Exploring a minibinder's interface with a DUF2383 protein

The starting design is a 90-residue minibinder that lays two helices against a helical face of its target, a DUF2383 domain-containing protein from Verrucomicrobiales. Every structure and binding outcome here is computed, and none comes from measurement.

Target sequence: MEIPFDPAAPMYHTAHIHDRCICICNRLLRGELSAVETYTQVIDKYTHSDADEILRQIRKDHSRSANLLSANVRDMSGEPEKNSGAWGLVATVAQGAANLFGPRSAIESLLKGEEADRDDYENALLDENVGPECKELIREDLLPAVLHHVSTLQELVIRNEHES

Starting binder: MSEEEKRKIIQGVFAKFFEILKILQLIDEEIQFEEGEKKEEYRKRSKEIYDLVLRYLDEYEESGEDADPYELYDKFEEVIKELKELLKEI

The binder's first helix sets Phe14, Phe17, Phe18 and Leu21 against a largely nonpolar patch that includes target Trp87, Val90 and Val93. At one end, binder Arg7 pairs with target Glu108 and Glu161; at the other, binder Glu29 and Glu30 pair with target Arg27 and Arg20. The second helix runs past target Leu89, Val93 and Leu100. Each design below is made from, and compared with, the best so far, called the template.

Which direction does predicted binding move with F18N?

Prediction: Sharply downward. Binder Phe18 nestles among target Trp87, Val90, Lys112, Gly113 and Ala116, where the small glycine and alanine leave room for a ring. With asparagine, the binder cannot be placed reliably on the target, probably because a short polar amide fills this space poorly. The template is unchanged.

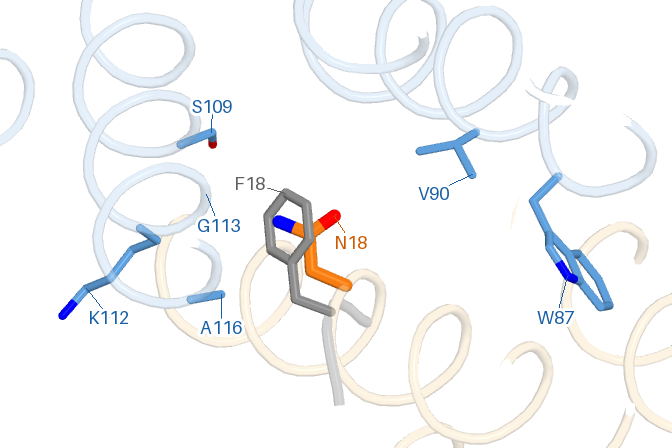
F18N, with the old side chain gray, the new one orange, and target residues including Trp87, Val90 and Ala116 blue. Here and below, any dashes link polar atoms that lie close in one sampled model; a bond that most other predictions lack is treated as absent in the text.

Should we expect the design with Q25T, E29D and Y60F to bind worse than the template?

Prediction: No, about the same. Binder Thr25 still touches target Arg27 but lacks glutamine's hydrogen bonds to Arg30 and Trp87, while binder Asp29 adds a salt bridge to target Arg30. Binder Phe60 meets target Leu100 and Phe101 just as tyrosine does. The changes may cancel or may each matter little, and none is kept.

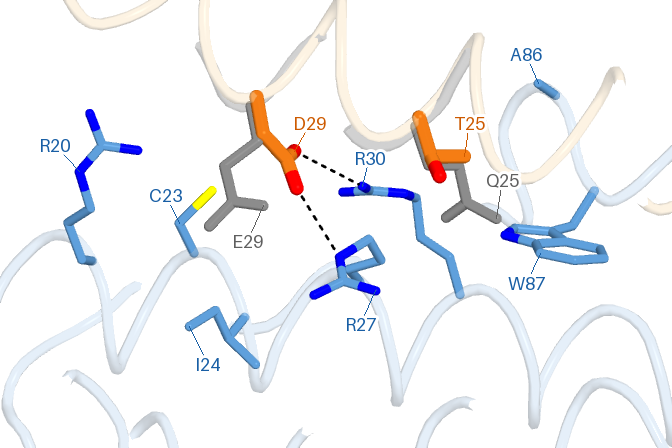
Q25T and E29D beside target Cys23, Arg27, Arg30 and Trp87.

Is the design with F14Y, K22Q and L54A expected to bind better than the template, worse, or the same?

Prediction: Better. Binder Tyr14 keeps a ring against target Val93, Ser109 and Lys112, trades contact with Phe101 for Glu108, and hydrogen bonds to Ser105, including its backbone. Binder Gln22 replaces a salt bridge to target Asp120 with hydrogen bonds to Asp120 and the Ala116 backbone. Binder Ala54 still touches target Leu89. The new hydrogen bonds plausibly help, though no mutation is tested alone. All three enter the template.

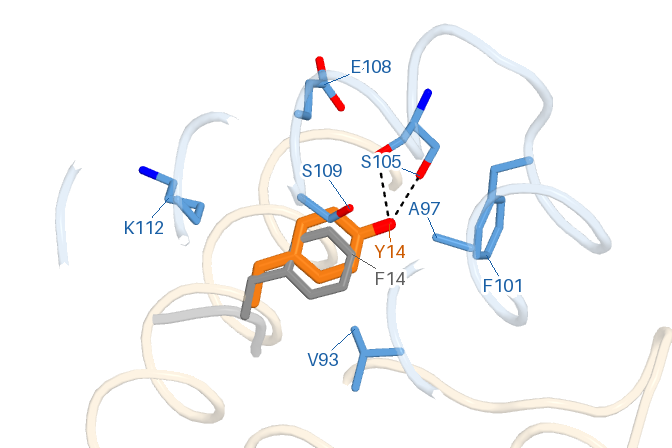
F14Y among target Val93, Ser105, Ser109 and Lys112.

Does the design with F17V, F18K, L21A and F33E bind more tightly than the template when modelled?

Prediction: No, far less tightly. No dependable bound arrangement emerges. In the template, binder Phe17, Phe18 and Leu21 cover the patch around target Trp87 and Val90, and binder Phe33 rests on target Asp19, Arg20 and Cys23. Shrinking two nonpolar side chains and putting charges in place of two others likely dismantles this packing. The design is set aside.

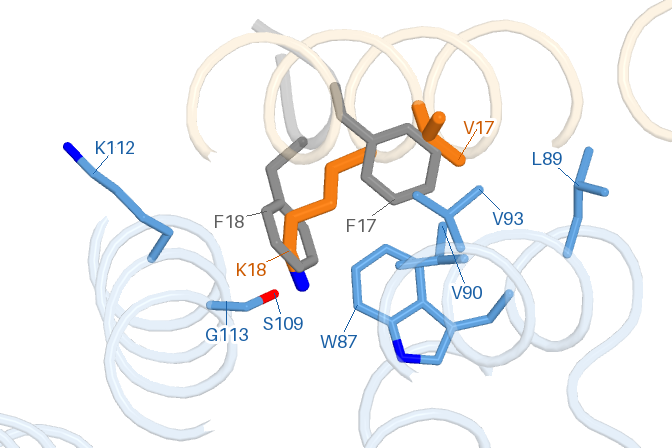
F18K and F17V facing target Trp87, Leu89, Val90 and Val93.

If the E61F design were made, would it be expected to lose grip on the target?

Prediction: No, its grip would tighten greatly. On the binder's second helix, Glu61 hydrogen bonds to target Asn99. Phenylalanine instead lies against target Val93, Gly96 and Leu100. Glycine leaves an open spot on a helix, and covering it and its nonpolar neighbors with a ring probably outweighs the lost hydrogen bond. E61F joins the template.

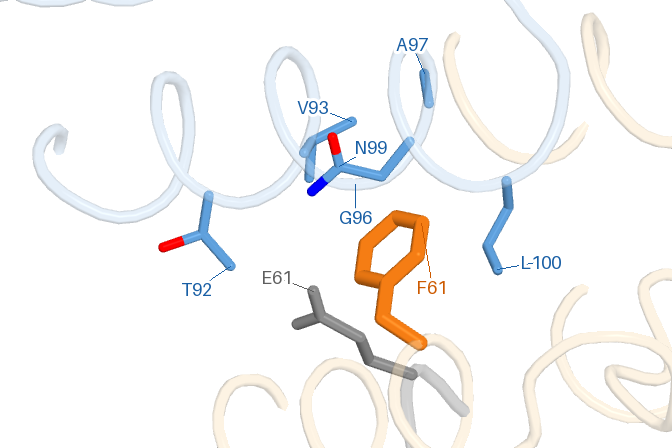
E61F beside target Val93, Gly96, Asn99 and Leu100.

Does F18N, made on this new template, give the target a stronger predicted partner?

Prediction: No, a far weaker one. Without the ring that sits between target Val90 and Ala116, the binder again has no trustworthy placement. Binder Phe61 apparently cannot make up for that loss, so Phe18 stays.

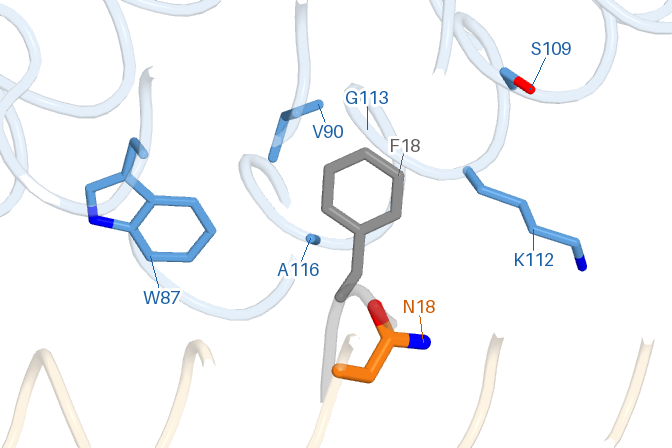
F18N amid target Trp87, Val90, Lys112, Gly113 and Ala116.

Which way does computed binding move with L26I?

Prediction: Nowhere; it stays about flat. Binder Leu26 only grazes target Arg27, and isoleucine makes no lasting contact. This edge position seems to contribute little with either side chain, and the template keeps leucine.

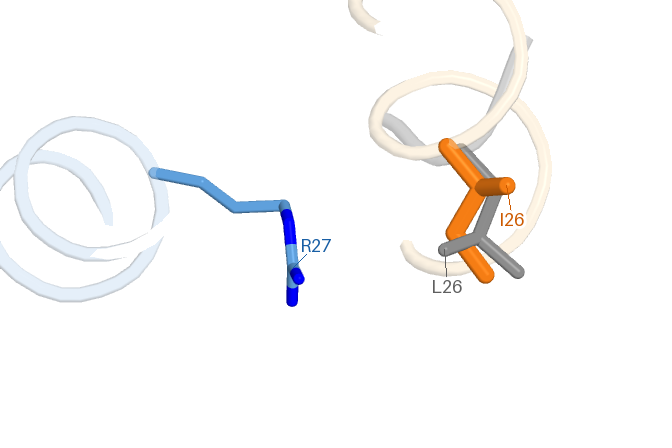
L26I near target Arg27.

Should the design with I10Y, Q25H, E30R and F33L be expected to bind worse than the template?

Prediction: Yes, far worse. Binder Tyr10 and Leu33 keep their predecessors' partners, while His25 hydrogen bonds to target Trp87 instead of Arg30. E30R removes the salt bridge to target Arg20 and brings positive charge toward an arginine-rich surface. That reversal is a reasonable suspect, but contacts also shift elsewhere, and the four mutations are not separated. None is kept.

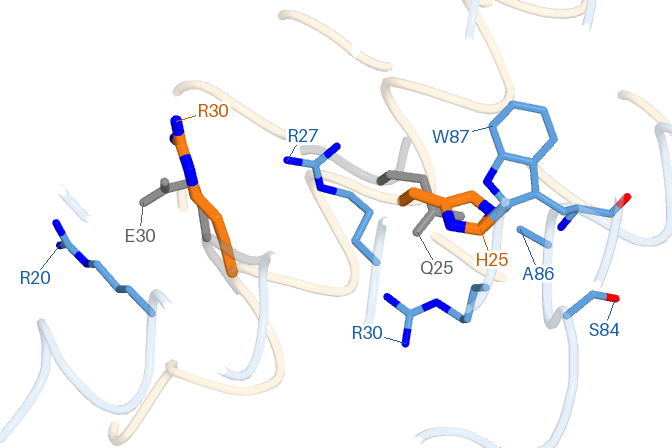
Q25H and E30R with target Arg20, Arg27, Arg30 and Trp87.

Is predicted binding better, worse, or the same with R7H, I10L, Q11N and E29D?

Prediction: Better. Binder Arg7 forms salt bridges but sits close to the like-charged target Arg104. Histidine, usually neutral, rests against target Arg104 and Ser105 and hydrogen bonds to Glu108, which may relieve repulsion. Binder Leu10 stays on target Phe101, and binder Asn11 touches target Glu108 and Lys112 without glutamine's hydrogen bond. Binder Asp29 pairs with target Arg30 as well as Arg27. The gain belongs to the group, and all four carry forward.

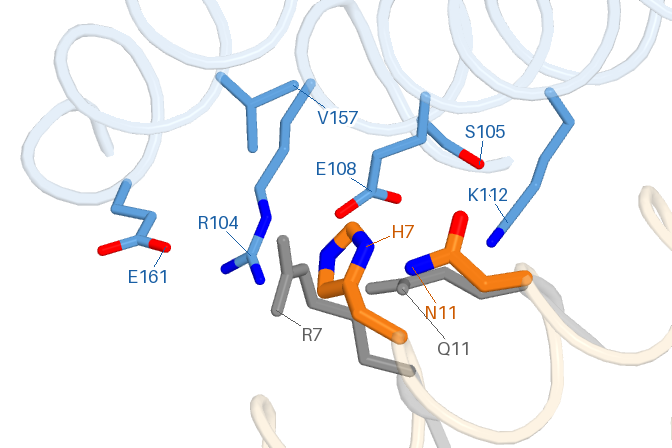
R7H and Q11N near target Arg104, Ser105, Glu108 and Lys112.

Is the design with Y14W, Y50A and G64N modelled to bind more tightly than the template?

Prediction: No, less tightly. Binder Trp14 retains most of tyrosine's packing but loses the hydrogen bond to target Ser105. Binder Ala50 hardly reaches target Leu89, whereas tyrosine covers both Leu89 and Ala86. In a binder loop, Asn64 gives up glycine's faint contact with target Leu100. Either of the first two losses could explain the decline, and the template stands.

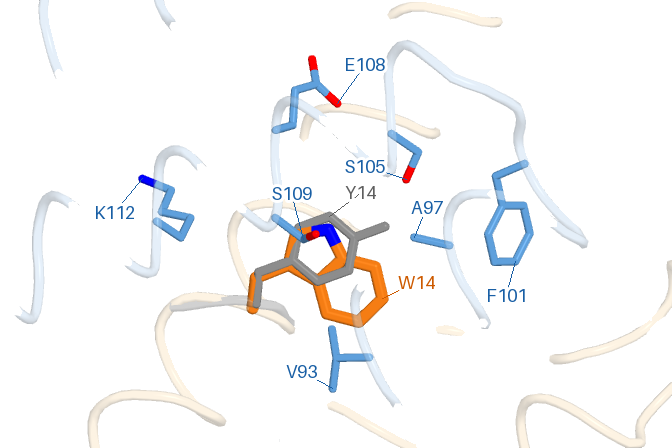
Y14W among target Val93, Ala97, Ser105 and Lys112.

Would a design with A15E, Q25N, Y50I and Y60I be expected to lose grip?

Prediction: Yes, its grip would loosen. Binder position 15 remains marginal, and binder Asn25 hydrogen bonds to target Trp87 as well as Arg30. The clearer losses are on the second helix, where Y50I gives up target Leu89 and Y60I gives up target Phe101. Isoleucine may lack the reach of those rings. These mutations are dropped.

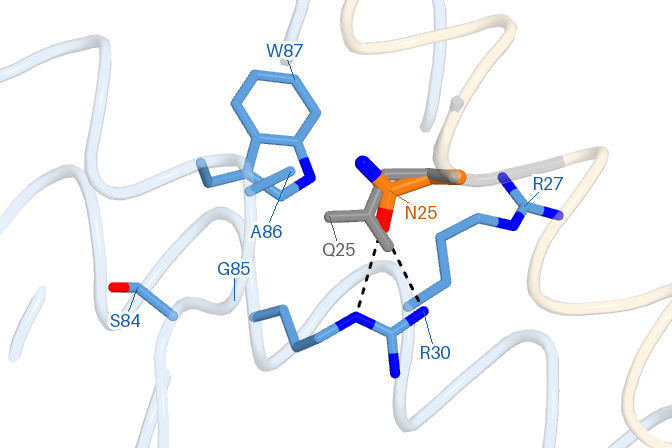
Q25N beside target Arg27, Arg30 and Trp87.

Does Q25T alone offer the target a stronger predicted partner than the template?

Prediction: No, a roughly equivalent one. Binder Thr25 preserves packing against target Arg27 and Trp87 but loses the hydrogen bond to Arg30. That bond appears dispensable, perhaps because water can satisfy the same groups. The template retains Gln25.

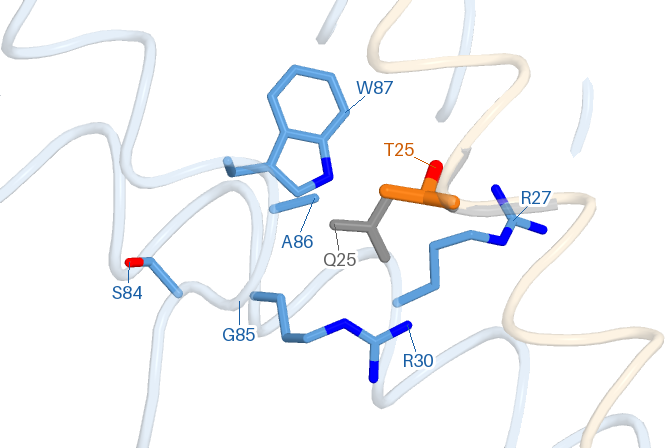
Q25T beside target Arg27, Arg30 and Trp87.

In which direction does modelled binding move with H7R, Q25T, A54K and L57I?

Prediction: Downward. Binder Arg7 regains a salt bridge to target Glu108 but again crowds the positive Arg104. Binder Lys54 still touches target Leu89, while binder Ile57 loses that contact and holds only target Val93. Since Q25T alone changes little, the cost probably lies among the other three. The template stays as it is.

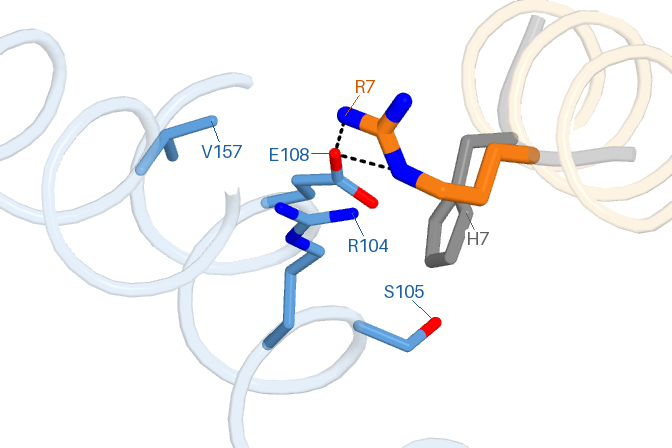
H7R with target Arg104, Ser105, Glu108 and Val157.

Should we expect F18H, L21A, L24A and E30D together to bind worse than the template?

Prediction: Yes, much worse. Binder His18 stays against target Lys112, Gly113 and Ala116 but loses Val90. Both new alanines touch target Trp87, and binder Asp30 keeps the salt bridge to target Arg20. Binder Tyr50 and Ala54 also slip off target Leu89. A more polar ring and less bulk at the center likely thin the nonpolar packing. Nothing carries forward.

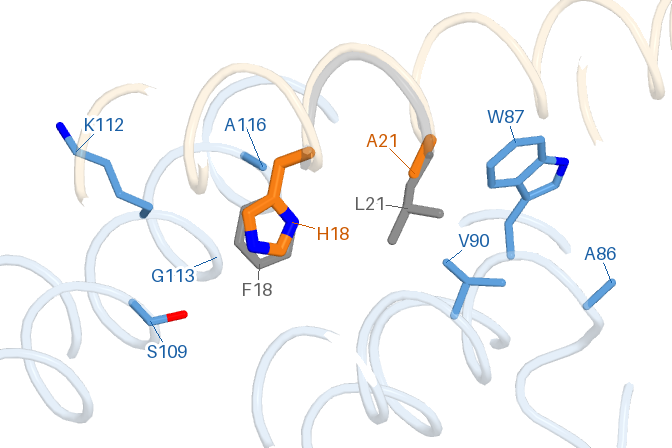
F18H and L21A facing target Trp87, Val90, Gly113 and Ala116.

Is the design with A15G, F18Y, F33W and Y60H predicted to be a better, worse, or equal binder?

Prediction: Worse. Binder Tyr18 and Trp33 keep the contacts of the phenylalanines they replace, and Tyr18 adds target Trp87. Binder His60, however, only brushes target Phe101. Binder Gly15, like alanine, scarcely meets target Lys112, though glycine can destabilize a helix. The contacts do not single out a cause, and the design is set aside.

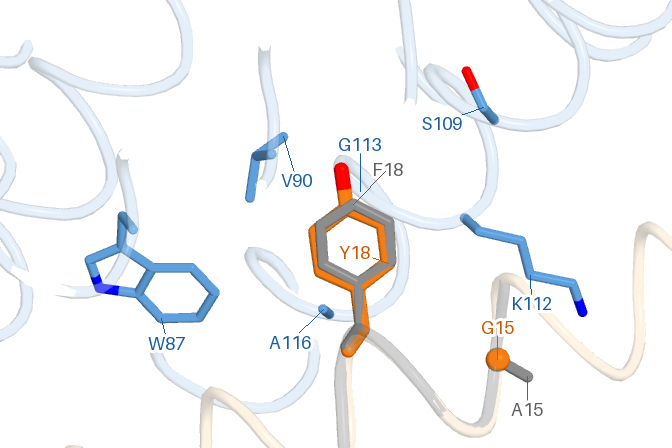
F18Y and A15G near target Trp87, Val90, Lys112 and Ala116.

Is the design with H7R, Q25T and E65D computed to bind more tightly than the template?

Prediction: No, less tightly. Q25T again removes a seemingly dispensable hydrogen bond, and E65D, in a binder loop, loses only a glancing contact with target Leu100. That points to binder Arg7, back beside target Arg104, as the likeliest cause despite its salt bridge to target Glu108. The template keeps His7 and takes neither of the other mutations.

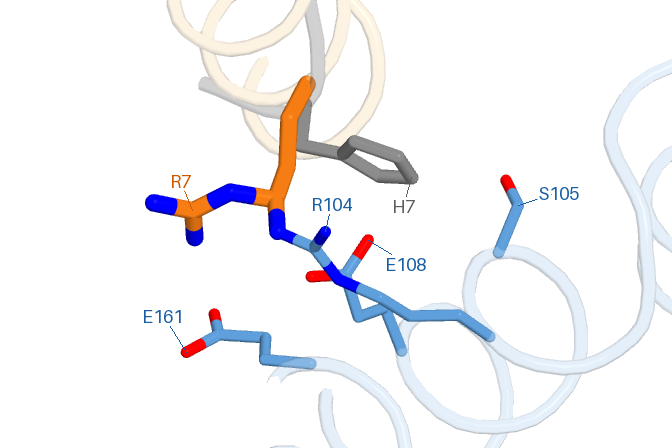
H7R with target Arg104, Ser105, Glu108 and Glu161.

The best design overall carries R7H, I10L, Q11N, F14Y, K22Q, E29D, L54A and E61F. It is predicted to bind far better than the starting design, and its interface is modelled with confidence.

Final binder: MSEEEKHKILNGVYAKFFEILQILQLIDDEIQFEEGEKKEEYRKRSKEIYDLVARYLDEYFESGEDADPYELYDKFEEVIKELKELLKEI

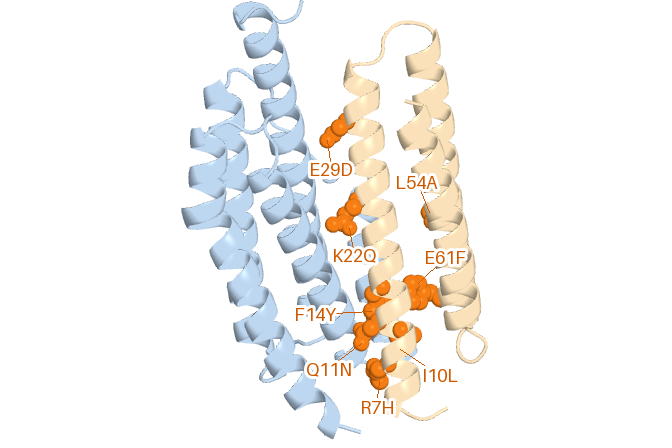
The whole final complex, with the target pale blue, the binder pale orange, and side chains that differ from the start as orange spheres.

The predictions favor a binder with a bulky nonpolar center: Phe18 against target Val90, Gly113 and Ala116, flanked by binder Phe17 and Leu21. Every design that replaces Phe18 is predicted to bind worse, although only asparagine is tested alone. On the second helix, binder Phe61 over target Val93 and Gly96 gives the clearest single predicted gain. Grouped mutations suggest keeping binder Tyr50, Leu57 and a tyrosine or phenylalanine at 60.

Around that center, and again on grouped evidence, the predictions favor binder Tyr14 hydrogen bonding to target Ser105, binder Gln22 reaching target Ala116 and Asp120, histidine at binder position 7, and acidic side chains at binder positions 29 and 30 facing the target's arginines. Binder positions 25 and 26 tolerate threonine and isoleucine, respectively. The predictions argue against small or polar replacements in the center, shortened side chains at binder positions 50 and 60, and positive charge near target Arg104 or Arg20.